The starting design is a 119-residue nanobody that sits with its CDR2 and CDR3 against a patch, made mostly of loops, on a Geodermatophilaceae ferredoxin containing a [2Fe-2S] Rieske domain. All structures here are computed rather than measured, so every effect on binding is a prediction.

Target: MAFERVCALSDIKETGSLRVELAAGGHVEALAVVRFEGEVYALEDRCSHADVPLTDGDVELFQGAPTIECFLHGSCFDLRTGEPTNLPATEPVPVYPVRVDGEDVYVDTEADGARPAAAAN

Starting design: EVQLLESGGGEVQPGGSLRLSCAASGFTVSDSMVSWYRQAPGKQREWVSVIADSGRTEYAESVKGRFTISRDNAKNTLYLQMSSLRAEDTAVYYCAKNEGKSLMRVGYWGQGTLVTVKP

Predicted starting complex, target first:
């Protein structure tokens, strides 16, 4: 585990996202750090279908799941699992563990993109 | 009230250039996702280009390398610089303010400006 501070909680608008660029040489270039209904999530900031940043799209509830939408083709990705909720995307986006400590947001970017099986929330 | 007013259309010869402008009022262009679409006679309206509020630009494959979207925040104006024009680029061009951050949803359209590339 290698939790690193990536931003302040206040840097992320509620029902919004923040792109955090990571140091060169890691296996992930940038994170989408997402705040929705008081929870904080971290995903790779790259749509699996169109290779554009997810942080340029909307954060919303889609089919009962918290999601971030790719602005280009409208695929949504479950913030908890990274799984696409609708076409055209068919591949998940890596998600990473998040810890919030006071106003500091930490992400373990060395986790192997842990994506538990989709669970009812 | 949101308004989008396109200008700069006209007739050009193949290989020519035009610059389209879209004067916006009722919202701040730099805070929005704004885009260009076009519609050839008898065809469906199609997406051409977008600039996100972040400044990131994307283009339809058919225009990539020939068209450039840009904005001027001081003038609250969106531009489309078109180069290497071809007959198939003949269309009415529409400026659009997208709904939220989605190309799938347009909130407001301009009136359109006609671009004719002579065969």
């Amino acid at each position: 585990m290698a939790f690193e501070r990536v931003c302040a909680l206040s840097d992320i608008k509620e029902t919004g996202s923040l792109r955090v660029e990571l140091a060169a040489g890691g296996h992930v270039e940038a994170l989408a750090v997402v705040r929705f209904e008081g929870e904080v999530y971290a995903l790779e900031d790259r749509c699996s279908h169109a290779d554009v940043p997810l942080t340029d799209g909307d954060v919303e509830l889609f089919q009962g799941a918290p999601t971030i939408e790719c602005f280009l083709h409208g695929s949504c990705f479950d913030l908890r699992t990274g799984e696409p909720t609708n076409l055209p995307a068919t591949e998940p986006v890596p998600v990473y563990p998040v810890r919030v400590d006071g106003e500091d947001v930490y992400v373990d970017t060395e986790a192997d993109g842990a994506r538990p099986a989709a669970a009812a929330n | 009230e949101v308004q989008l007013l396109e200008s700069g259309g006209g007739e050009v010869q193949p290989g020519g250039s035009l610059r389209l402008s879209c004067a916006a009022s009722g919202f701040t262009v730099s805070d929005s996702m704004v885009s260009w679409y076009r519609q050839a006679p008898g065809k469906q309206r199609e997406w051409v280009s977008v600039i996100a509020d972040s400044g990131r630009t994307e283009y339809a494959e058919s225009v990539k390398g020939r068209f450039t979207i840009s904005r001027d925040n001081a003038k609250n104006t969106l531009y489309l610089q078109m180069s290497s024009l071809r007959a198939e680029d003949t269309a009415v061009y529409y400026c659009a303010k997208n709904e939220g951050k989605s190309l799938m949803r347009v909130g407001y359209w301009g009136q359109g400006t006609l671009v004719t590339v002579k065969p």

Residues are numbered sequentially along each chain, not by an antibody scheme. The binder's Met33, Trp47, Glu58 and Leu103 gather around a hydrophobic patch formed by the target's Val52, Phe71 and Leu72. Nearby, the target's acidic Asp56, Asp58 and Glu69 meet the binder's Ser54, Lys101, Ser102 and Arg105. Each variant is built on and compared with the working design, the best one so far.

Problem: The binder's Ser54, in CDR2, hydrogen-bonds to the target's Asp56. Is the S54Y variant predicted to be a stronger binder than the working design, or a weaker one?

Solution: A weaker one. It has no reliable pose, so its contacts are unknown. Tyrosine keeps a hydroxyl but probably holds it too far out to replace serine's bond.

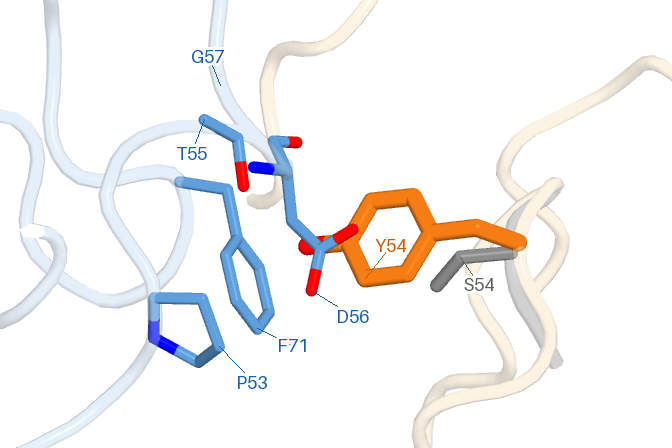
S54Y laid onto the earlier design's pose, with the old side chain gray, the new one orange, and target residues, including Asp56 and Phe71, blue. Here and below, any dashes link polar atoms that lie close in one sampled model; some don't hold up in repeat predictions, and the text doesn't count them.

Problem: In CDR3, Leu103 rests against the target's Phe71 and Leu72, and its backbone hydrogen-bonds to that of Phe71. Can you tell whether L103G loses or gains predicted affinity?

Solution: It loses predicted affinity, and its placement becomes uncertain. Glycine removes the hydrophobic side chain and may also loosen the backbone that makes the bond.

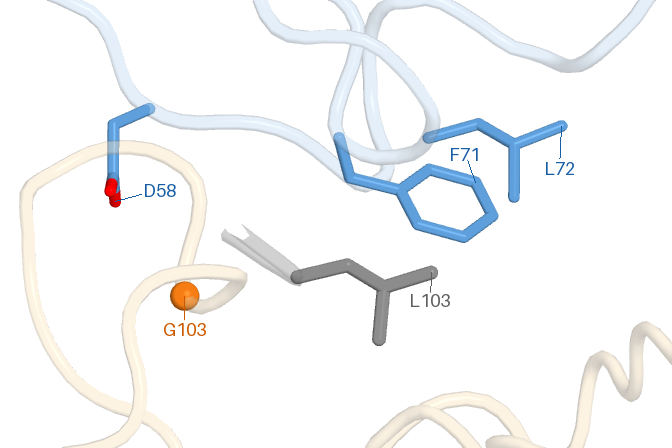
L103G laid onto the earlier pose, beside the target's Asp58, Phe71 and Leu72.

Problem: Lys101 in CDR3 lies along the target's Asp56, Gly57 and Asp58, with a backbone hydrogen bond to Asp58. Would K101I hurt how this binder sticks?

Solution: Yes, it is predicted to hurt, and no convincing pose emerges. Branched, uncharged isoleucine probably suits this acidic stretch less well than slender, positive lysine.

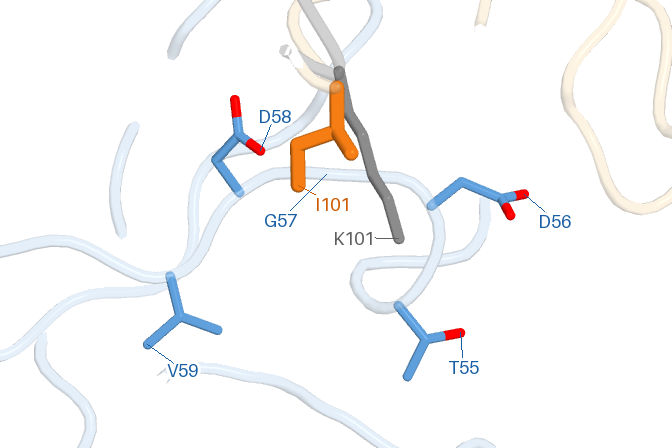
K101I laid onto the earlier pose, near the target's Asp56, Gly57 and Asp58.

Problem: K101R puts arginine in place of that same lysine beside the target's Asp56 and Asp58. Should we expect a stronger binder or a weaker one?

Solution: A weaker one is expected, again without a dependable pose. Positive charge alone seems insufficient: arginine's broad, flat tip may not fit where lysine does.

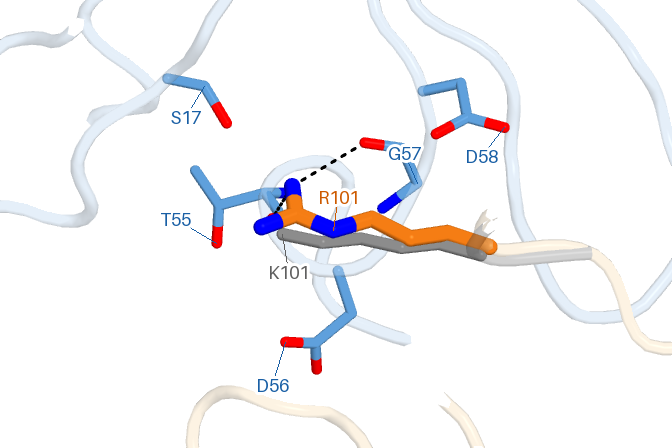
K101R with the target's Thr55, Asp56, Gly57 and Asp58.

Problem: Met104 in CDR3 leans on the target's His73. Does the M104R variant lose or gain affinity in the prediction?

Solution: It is predicted to lose affinity, and its contacts cannot be assigned. Methionine's pliable, nonpolar chain may settle against the histidine ring more easily than a charged group that prefers water.

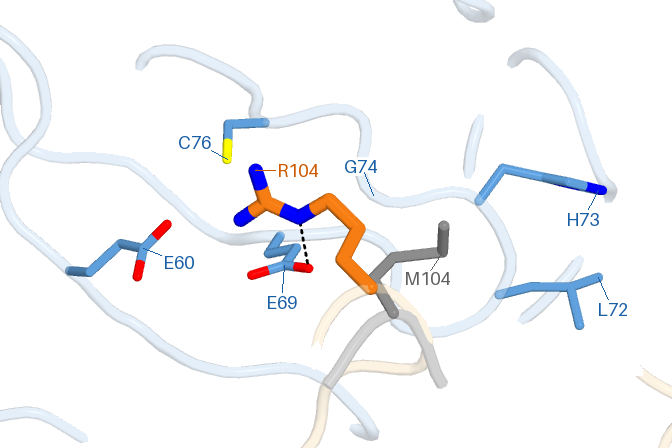
M104R with the target's Glu69, Leu72, His73 and Gly74.

Problem: L103F puts an aromatic ring where the binder's leucine meets the target's Phe71 and Leu72. Would this substitution hurt binding?

Solution: Yes, the prediction is unfavorable, with no settled pose. Both residues are hydrophobic, so the larger, flatter ring may simply be a poorer fit.

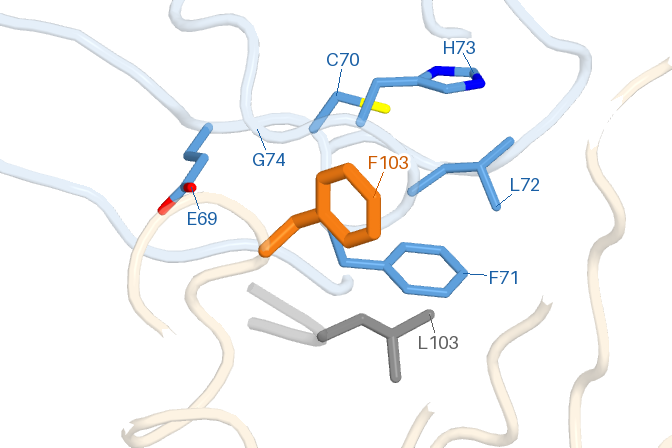
L103F with the target's Phe71, Leu72 and neighboring residues.

Problem: M104G removes the CDR3 side chain that touches the target's His73. Which better describes this variant, a stronger predicted binder or a weaker one?

Solution: A weaker one, which cannot be placed with confidence. Together with the arginine result, this suggests that methionine's nonpolar contact is useful, though glycine could also make the loop too mobile.

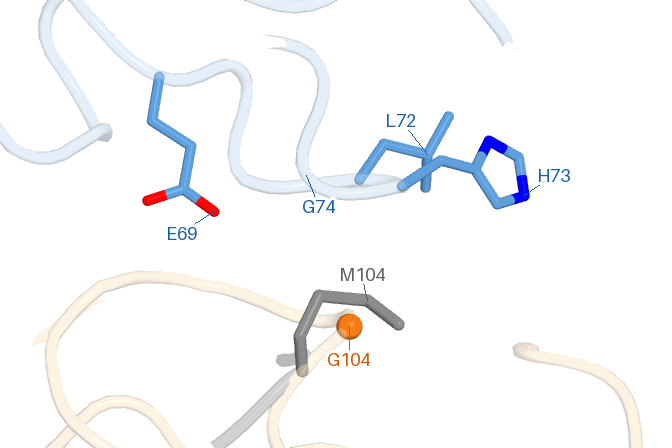
M104G with the target's Leu72, His73 and Gly74.

Problem: Glu58 in CDR2 sits against the target's Val52 and Phe71. Would you expect E58A to lose or gain affinity?

Solution: A loss is predicted, and the pose is unresolved. Alanine removes a charge from beside a hydrophobic patch, but it is probably too short to cover the surface that glutamate reaches.

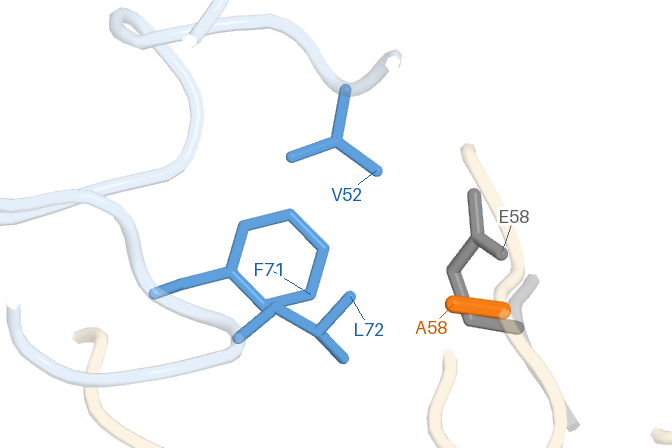
E58A with the target's Val52, Phe71 and Leu72.

Problem: Gly100 in CDR3 only grazes the target's Asp58. Would G100R hurt the binder's hold?

Solution: Yes, it is expected to hurt. Despite the acidic neighborhood, there is no trustworthy pose to show a new salt bridge. The loop may need glycine's small size or backbone freedom here.

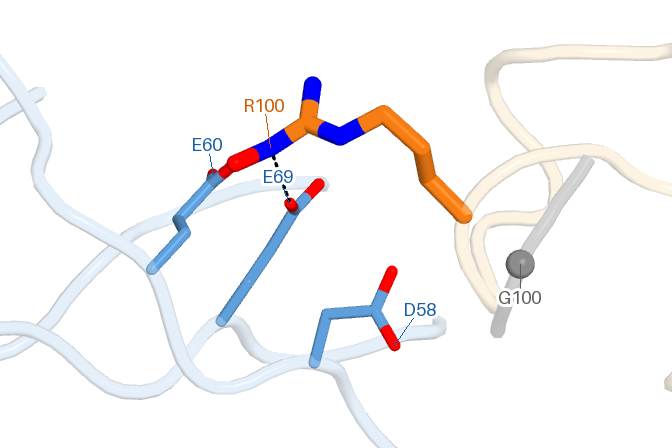
G100R with the target's Asp58, Glu60 and Glu69.

Problem: Ser102 in CDR3 hydrogen-bonds to Glu69, on a target strand. Is the S102T variant modeled as a stronger binder or a weaker one?

Solution: A stronger one, and it becomes the working design. Thr102 keeps the bond to Glu69. Elsewhere, the binder's Met104 gains contact with the target's Gly74, while its Arg105 loses a salt bridge to the target's Asp58. Threonine's extra methyl group may steady the loop while preserving the useful hydroxyl.

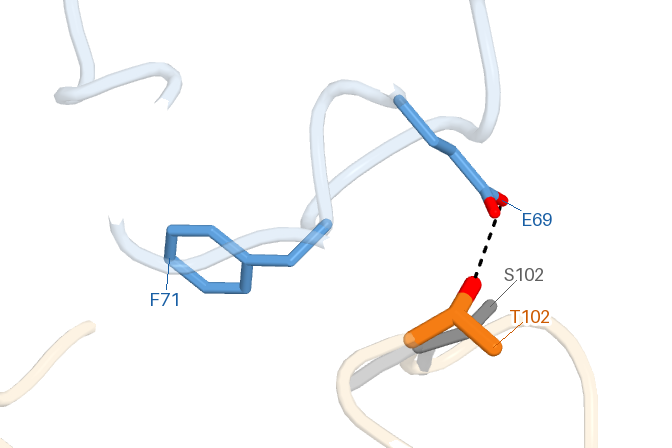
S102T with the target's Glu69 and Phe71.

Problem: With Thr102 in place, E58L substitutes leucine for the CDR2 glutamate touching the target's Val52 and Phe71. Does predicted affinity fall or rise?

Solution: It falls sharply, and no credible pose is found. Hydrophobic character alone is apparently not enough here, and leucine's forked end may meet this surface poorly.

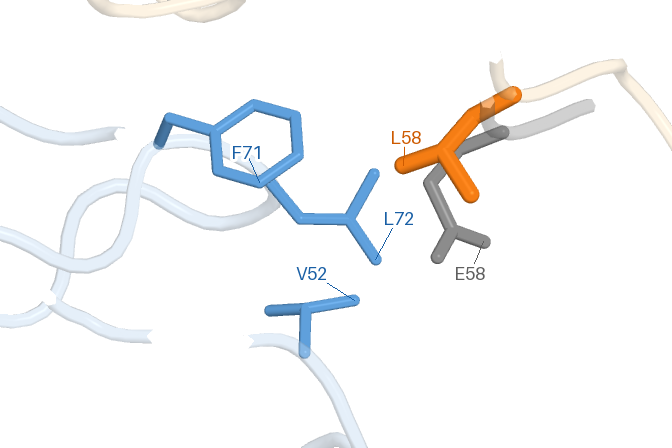
E58L with the target's Val52, Phe71 and Leu72.

Problem: K101Y brings tyrosine to the place where the binder's lysine runs along the target's Asp56, Gly57 and Asp58. Would it hurt binding?

Solution: Yes, it is predicted to hurt badly, leaving the binder's position unclear. With isoleucine and arginine also unfavorable, this site seems to need both lysine's narrow shape and its charge.

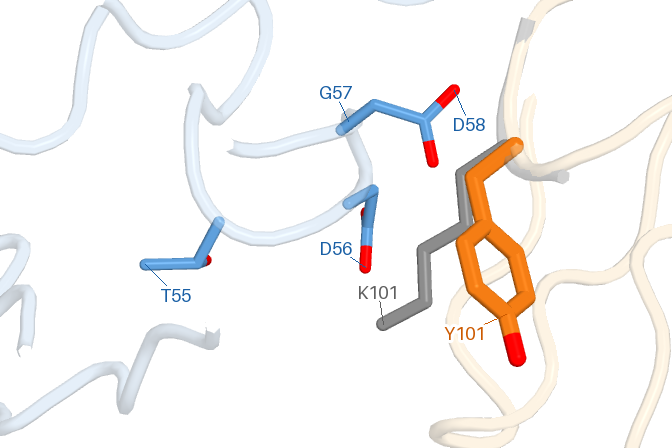
K101Y with the target's Thr55, Asp56, Gly57 and Asp58.

Problem: Asn98 in CDR3 makes no consistent contact with the target. Does N98Q, which lengthens it by one methylene group, give a stronger predicted binder or a weaker one?

Solution: A stronger one, so N98Q joins S102T in the working design. Gln98 has no lasting target contact either, and the contacts do not explain the gain. An indirect effect on loop shape is possible.

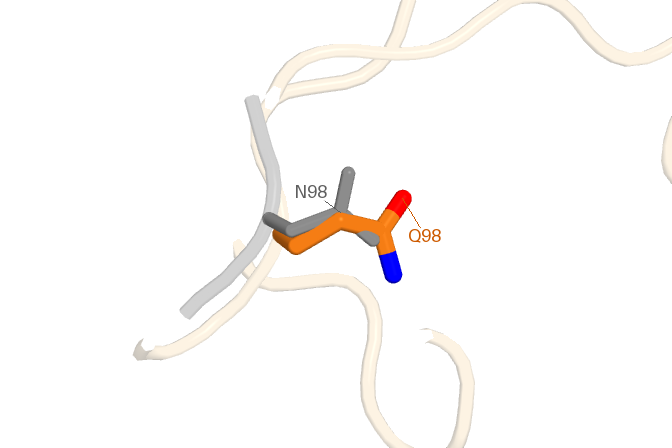
N98Q, with no target residue close enough to be drawn.

Problem: The binder's Leu103 now touches the target's Leu72 and keeps its backbone bond to Phe71. Can you say whether L103D loses or gains predicted affinity?

Solution: It loses a great deal, and the pose becomes unreliable. Burying aspartate's charge against hydrophobic residues is probably costly. Taken with glycine and phenylalanine, this points to a need for a medium-sized nonpolar side chain.

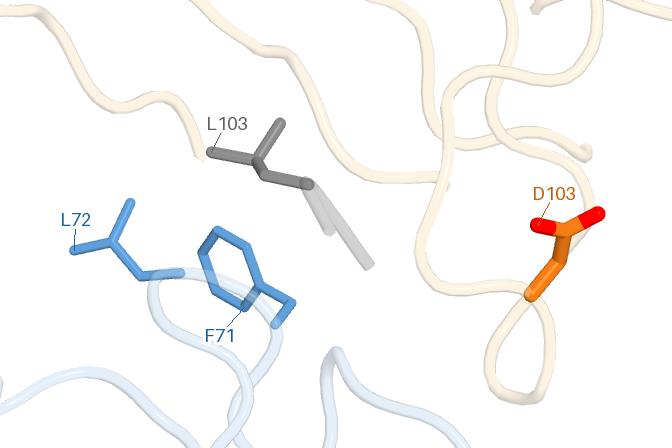
L103D laid onto the earlier pose, beside the target's Phe71 and Leu72.

Problem: The binder's Thr102 hydrogen-bonds to the target's Glu69. Would T102R hurt how the two proteins stick together?

Solution: Yes, a large loss is predicted, with no clear bound arrangement. Arginine can pair with glutamate in principle, but it is probably too long for a spot that accommodates serine and threonine.

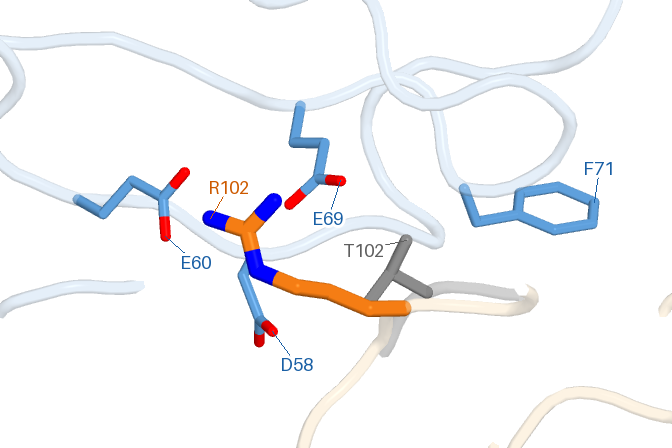
T102R laid onto the earlier pose, near the target's Asp58, Glu60, Glu69 and Phe71.

Problem: Glu58 in CDR2 now contacts the target's Val52, Phe71 and Leu72. Is the E58F variant expected to be a stronger binder or a weaker one?

Solution: A stronger one, and the substitution is kept. Phe58 lies against the target's Val52, Pro53 and Phe71, giving up Leu72, and the binder's Leu103 regains its packing against Phe71. Since alanine and leucine both fare worse than glutamate, the benefit probably comes from the ring's reach and flat face.

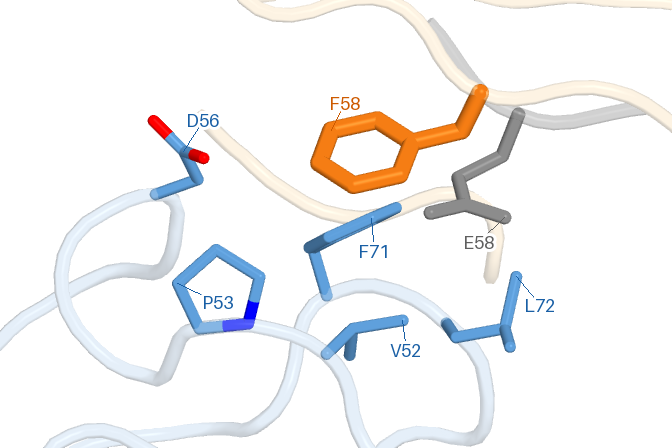
E58F with the target's Val52, Pro53, Phe71 and Leu72.

The best design overall carries E58F, N98Q and S102T. It is predicted to bind far better than the starting design, although its modeled interface is only moderately confident.

Final design: EVQLLESGGGEVQPGGSLRLSCAASGFTVSDSMVSWYRQAPGKQREWVSVIADSGRTFYAESVKGRFTISRDNAKNTLYLQMSSLRAEDTAVYYCAKQEGKTLMRVGYWGQGTLVTVKP

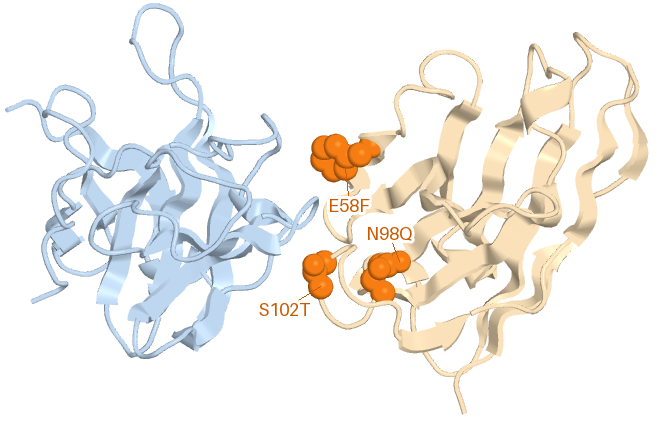
The whole final complex, with the target pale blue, the binder pale orange, and the side chains that differ from the start as orange spheres.

Against this target, the predictions favor a binder that covers the hydrophobic patch with closely matched shapes. That means an aromatic ring at binder position 58, facing the target's Val52, Pro53 and Phe71, and leucine at 103, touching Phe71 and Leu72 while pairing backbones with Phe71. Methionine at 104 extends the contact to the target's His73 and Gly74. The binder's Met33 and Trp47 also rest on the patch, though neither is tested by substitution.

Along the acidic stretch, the predictions favor serine at binder position 54 for the target's Asp56, lysine at 101 along Asp56 to Asp58, and threonine at 102 for Glu69. In the final model, the binder's Arg56 also hydrogen-bonds to the target's Thr55 and forms a salt bridge with Asp56, although it lies near the like-charged Arg19. Glutamine is preferred to asparagine at binder position 98 for reasons the contacts do not reveal.

The predictions discourage adding arginine merely because the target surface is acidic, since it fares worse at binder positions 100, 101, 102 and 104. They also argue against replacing small hydroxyl side chains with bulky ones, trimming packing residues to glycine or alanine, putting a negative charge at 103, and treating leucine and phenylalanine as interchangeable.